User: A tyrosine ends the chain of my target, an Actinomycetes penicillin binding transpeptidase domain protein, and sits at the edge of the site for a nanobody.

The target sequence is: MVEGLRGMMRDVVTSGTATRIADQGEIYGKTGEAEVDGGSHAWFVGYRGDIAFATLVVRGGSSDNAVAVTRDMFVALPEGY

The starting nanobody is: EVQLVESGGGLVQPGGSLRLSCAASGGTSELNIRGWFRQAPGKEREFVAAINLDYVGIAYADSVKGRFTISADNSKNTAYLQMNSLKPEDTAVYYCAKGPRPKEFDWGQGTLVTVSS

This is the structural model for those sequences.
């Protein structure tokens, strides 16, 4: 049961809406867009190993923008994390 | 270049709270990411929390999620770590980090947090 949800979250990164972050290790996640007046917020939530993350880009439009912000954080981490 | 000064560490009872501060000065950063890491005696340094200040992006280690909150005040060039529901296993030297470039962080000198009865 948990494995099925994990598999769907992995697919989001390997072939779905979050492929931009696929080069940052074994990431699992879910993207989304929340409609607001005049646009949408973009979000991406998930984890890599023991690190859980949540990214919100206010009026970010495409969820790809939230994935990009998350990728920048993992890229910046020191070697070994 | 960049200097990072941690403060707010100390001795606290289990279940207590502390707020760590990390003031940055000097230099400018190409990446606007702040992090907190910790190292207990005899252990490797481990990730605690990070925040991407260019946009609202936050990450936590599973061991602290729900208990610790990272935040920042850009006008003071300061990042914060609010630590609630502290446990003895949170005892460590806590290091602030600022990521000016990929795979390279500037580090503070550390502030000791001791959680003990």

How do they meet?

Model: Both structures and outcomes here come from a prediction model, with no binding measured. Numbering is sequential along each chain, not an antibody scheme. The binder's CDR2 region pairs backbone to backbone with the target strand A52 to L56. CDR3 lies by the end of a target helix, around V75 and A76, while framework residues cover the target's P78 and that tyrosine, Y81.

User: What does I58T do in the binder's CDR2?

Model: Predicted affinity falls. I58 makes a backbone hydrogen bond with target A54, and with threonine the model cannot place the binder reliably. Threonine could make the same bond, so the contacts leave this unexplained. The start remains the parent sequence.

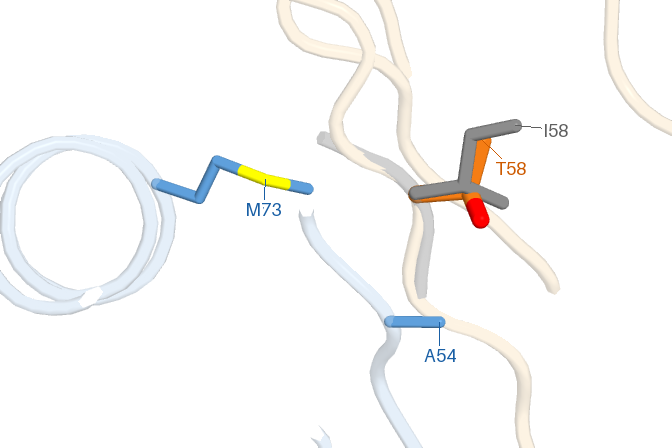
I58T near target A54 and M73, with the old side chain gray, the new one orange and target residues blue. Only one of the repeated predictions is pictured each time, with dashes for its possible hydrogen bonds; the text counts only contacts that most of the models share.

User: And Y55I?

Model: It scores below the parent sequence in predicted affinity. Y55 rests against target V57 and V69, whereas the variant has no dependable pose. A shorter, beta-branched side chain may not reach that hydrophobic patch.

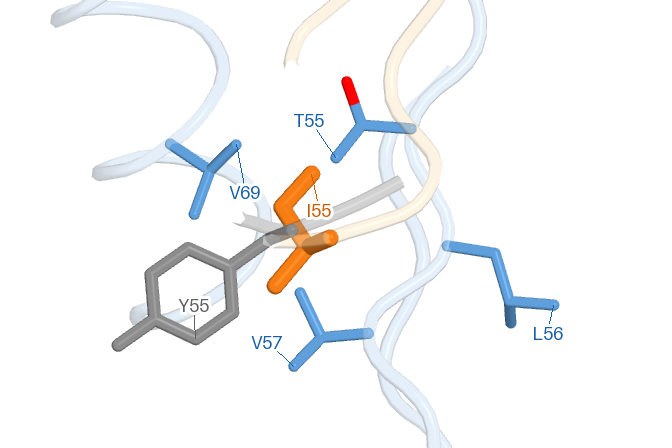
Y55I beside target T55, L56, V57 and V69.

User: What about E104I/F105W in CDR3?

Model: Predicted affinity rises, and this becomes the parent sequence. W105 keeps phenylalanine's packing on target A76, L77 and P78 and adds a hydrogen bond to the A76 backbone, as its indole NH allows. E104 only grazed A76, and I104 has no lasting contact. Binder K103 gains bonds to the V75 and L77 backbone, while F47, N52 and P102 lose some packing. Tryptophan is the plausible contributor, but neither mutation is tested alone.

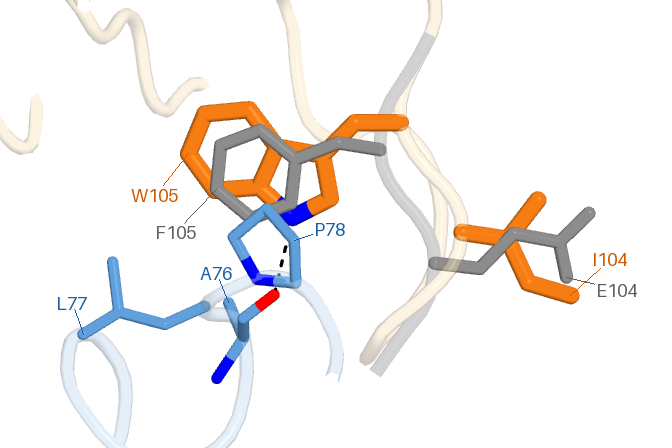
F105W and E104I with target A76, L77 and P78.

User: How does L31I/V56H/K103Y fare?

Model: Predicted affinity falls sharply, and no reliable complex emerges. In the parent sequence, L31 brushes target A76, and V56 pairs with and packs against target L56. K103 bonds to the backbone of target F74, V75, A76 and L77. Losing lysine looks costly, though any of the three mutations could contribute.

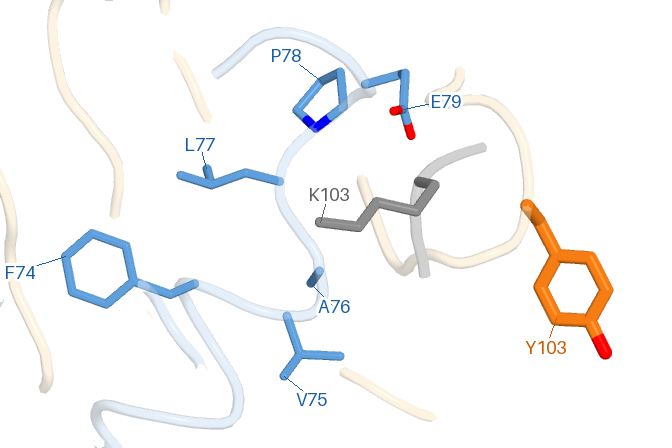
K103Y laid onto the earlier pose, with target F74 to E79.

User: What happens with P102G?

Model: Predicted affinity decreases. P102 only skims target V75 and A76, and glycine makes no regular contact. Yet neighbouring K103 loses its bonds to V75, A76 and L77, suggesting that the rigid proline holds the lysine in position.

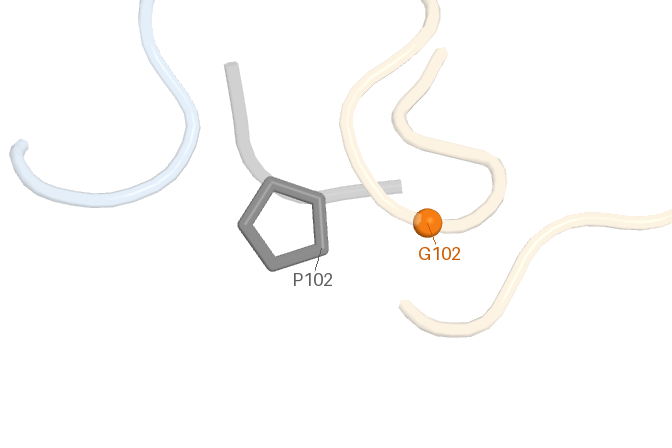
P102G with the old binder laid onto the new pose, and no target residue near enough to draw.

User: And K103A?

Model: This variant scores far below the parent sequence in predicted affinity, with no trustworthy pose. Here the lysine alone changes. Backbone carbonyls at a helix's C-terminal end lack their usual partners, and lysine's positive amine probably caps those around target F74 to L77. Alanine has neither the reach nor the charge.

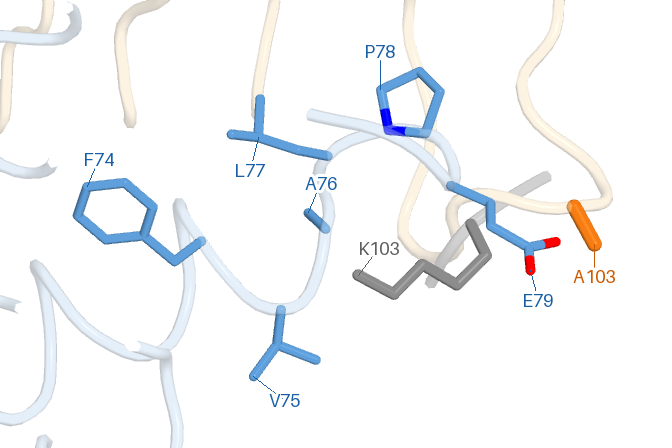
K103A facing target F74 to E79.

User: What does L31T do in CDR1?

Model: Predicted affinity is essentially unchanged. Leucine's light touch on target A76 disappears with threonine, so that contact seems to matter little. The parent sequence keeps L31.

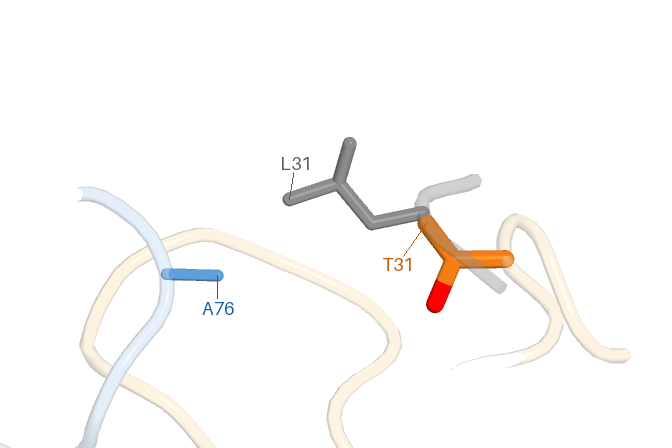
L31T next to target A76.

User: How about V56A/P102A?

Model: Predicted affinity falls. V56 paired with and packed against target L56, but alanine merely grazes A54, T55 and L56. A102 loses proline's faint contacts, and K103 sheds the same bonds as with P102G, although binder F47 regains target L77. Both the strand pairing and the helix cap appear weakened, so the blame cannot be divided.

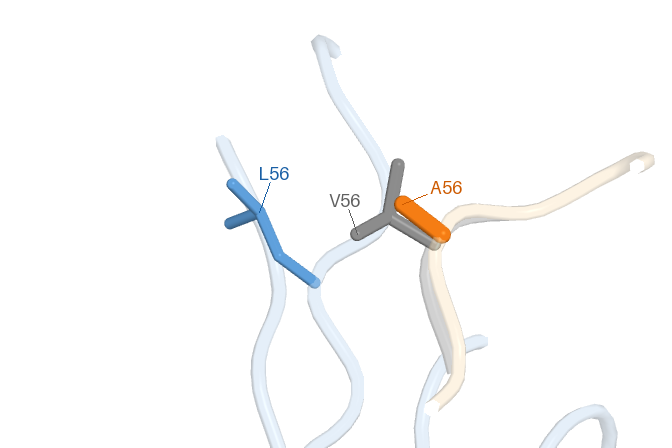
V56A beside target L56.

User: What about Y55M?

Model: Predicted affinity holds about level, and Y55 stays. Methionine gives up tyrosine's contact with target V57 but still packs on V69. Considering Y55I too, reach toward V69 seems more important than an aromatic ring.

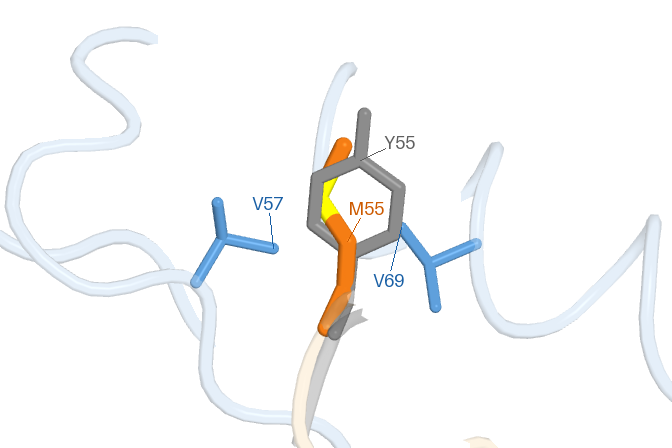
Y55M with target V57 and V69.

User: And Y55M/G57H?

Model: Predicted affinity decreases steeply, and the binder's placement becomes uncertain. Y55M was harmless alone, which points to histidine. G57 lies just within reach of target A54, T55 and M73, where a ring may be too bulky.

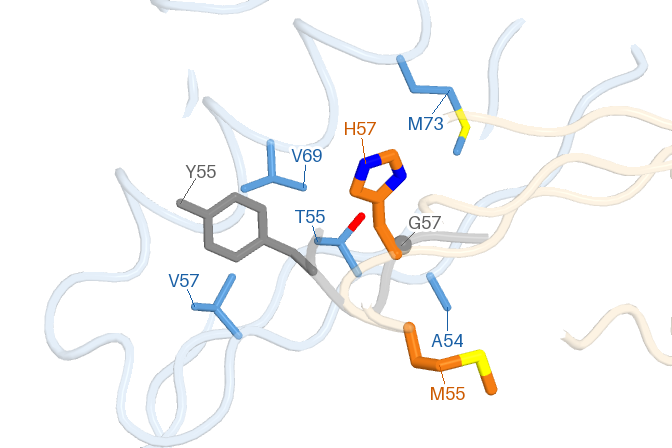
G57H and Y55M among target A54, T55, V57, V69 and M73.

User: What does L31W/I51T/K103D do?

Model: Predicted affinity falls a long way, leaving no credible pose. Binder L31 and I51 had only glancing contacts, with target A76 and M73 respectively. Aspartate puts negative charge toward the carbonyls that lysine bonded, which could suffice, though the other mutations may add to the loss.

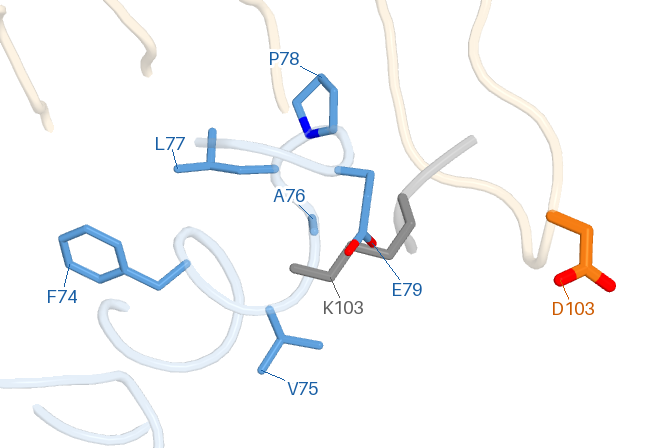
K103D laid onto the earlier pose, with target F74 to E79.

User: How does V56I compare?

Model: There is no real change in predicted affinity, so it is not adopted. Isoleucine keeps the backbone bond with target L56, though valine's packing there is no longer seen. Both are beta-branched and suit a strand, which may explain the tie.

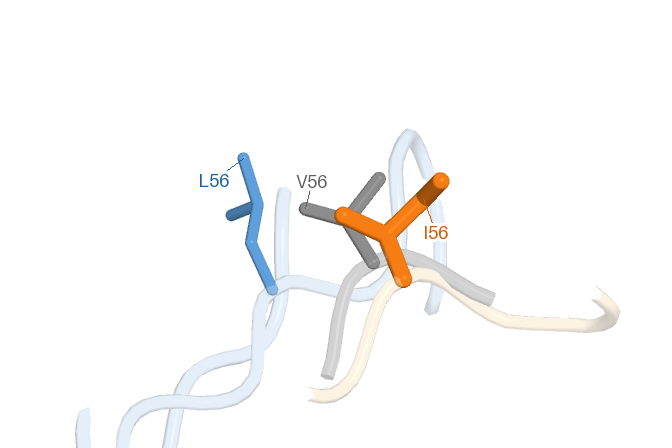
V56I alongside target L56.

User: What about I51P/R101F?

Model: It scores far below the parent sequence in predicted affinity and lacks a settled pose. Binder I51 hardly meets target M73, nor R101 target A76, so lost contacts explain little. Proline might distort the strand entering CDR2, but it is not tested alone.

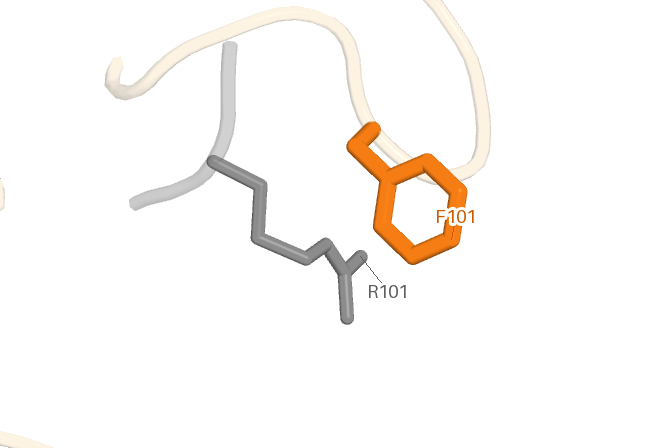
R101F laid onto the earlier pose, with no target residue near enough to draw.

User: And K103W/W105L?

Model: Predicted affinity decreases greatly, with no convincing complex. Tryptophan at 103 cannot reproduce lysine's charged cap, and leucine at 105 has no side-chain donor for the target's A76 backbone and less surface for L77 and P78. Given K103A, losing lysine could be enough.

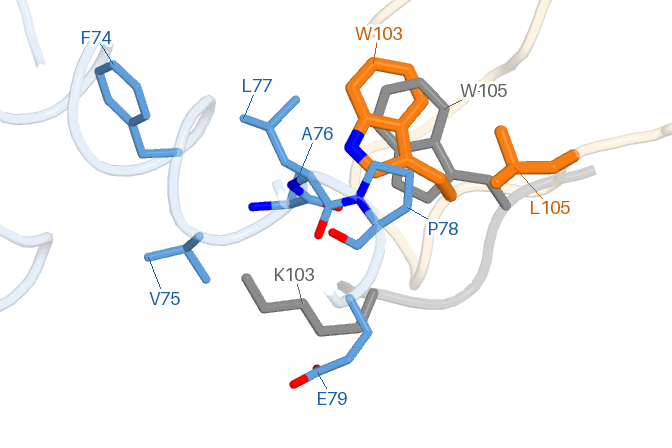
K103W and W105L laid onto the earlier pose, with target F74 to E79.

User: What happens with A50G/N52L/G57D?

Model: Predicted affinity falls heavily, and the model finds no pose it trusts. All three original residues lightly touch target M73, with N52 also near V69 and G57 near A54 and T55. Burying aspartate's charge there could be costly, but the other mutations might also unsettle CDR2.

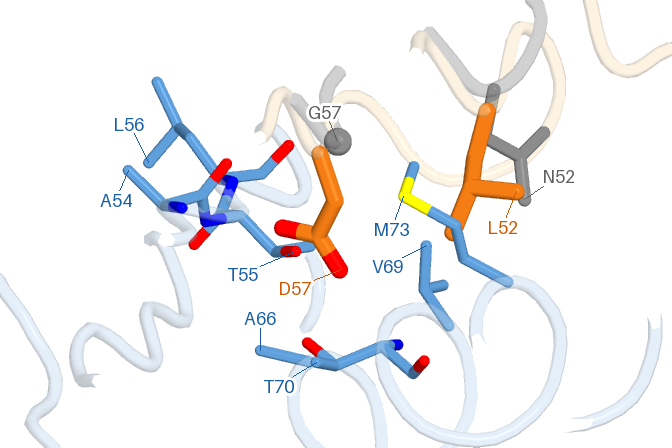
G57D and N52L laid onto the earlier pose, with target A54, T55, L56, A66, V69, T70 and M73.

User: How about G57N?

Model: Predicted affinity rises sharply, making this the parent sequence. Where glycine scarcely reached the target, asparagine hydrogen-bonds to T55 and packs against T55, V69 and M73. Binder A50 now packs on M73, and F47 on L77. Asparagine seems to fill a gap between the target's strand and helix, without histidine's bulk or aspartate's charge.

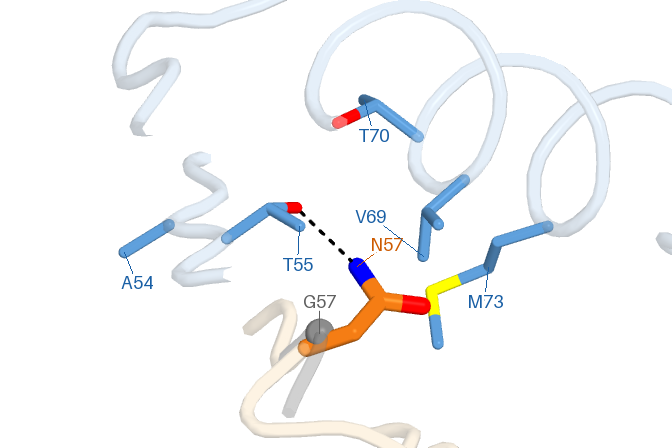
G57N among target A54, T55, V69, T70 and M73.

User: What does V56I/I58T/P100A do?

Model: Predicted affinity increases, and all three mutations are carried forward. I56 retains the bond and packing with target L56. T58 keeps the backbone bond with target A54 but loses isoleucine's packing, and position 100 has no consistent contact before or after. Binder K103 picks up a bond to the F74 backbone, also seen in an earlier parent sequence. These contacts do not single out a cause. I58T lowered predicted affinity in the starting design, so its effect may depend on its surroundings.

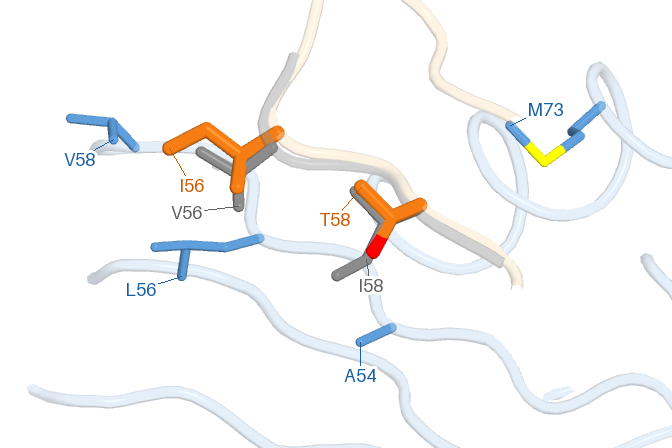
V56I and I58T with target A54, L56, V58 and M73.

User: Which design is best overall, and what does this target want?

Model: That last variant, which carries V56I/G57N/I58T/P100A/E104I/F105W, scores far above the start in predicted affinity and has a confidently modelled interface.

Its sequence is: EVQLVESGGGLVQPGGSLRLSCAASGGTSELNIRGWFRQAPGKEREFVAAINLDYINTAYADSVKGRFTISADNSKNTAYLQMNSLKPEDTAVYYCAKGARPKIWDWGQGTLVTVSS

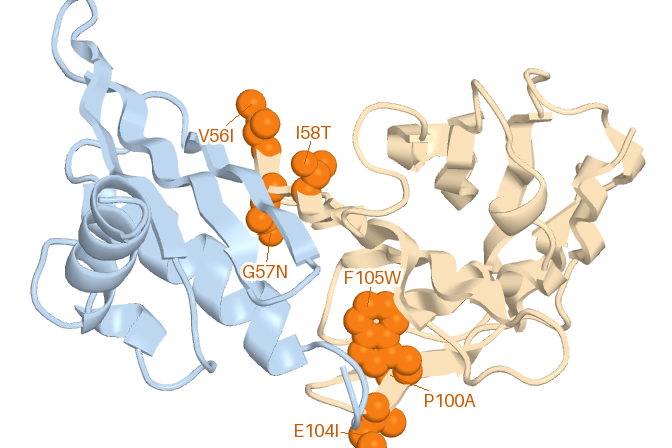
The whole final complex, target pale blue and binder pale orange, with side chains that differ from the start as orange spheres.

The predictions favor two anchors. One is backbone pairing of binder positions 56, 58 and 60 with target L56, A54 and A52. It works best with valine or isoleucine at 56, a compact, neutral asparagine at 57 to bond T55, and tyrosine or methionine at 55 to reach V69. The other is K103 capping the target helix, apparently positioned by P102, with the favored designs placing tryptophan at 105 over A76 to P78. Binder F37, F47 and W107 cover the target's tail throughout, though they are never varied, and position 31 tolerates threonine.

The predictions disfavor replacing K103 or P102 and putting isoleucine at 55. Less certainly, since those mutations come with others, they argue against alanine at 56, proline at 51, and a ring or negative charge at 57.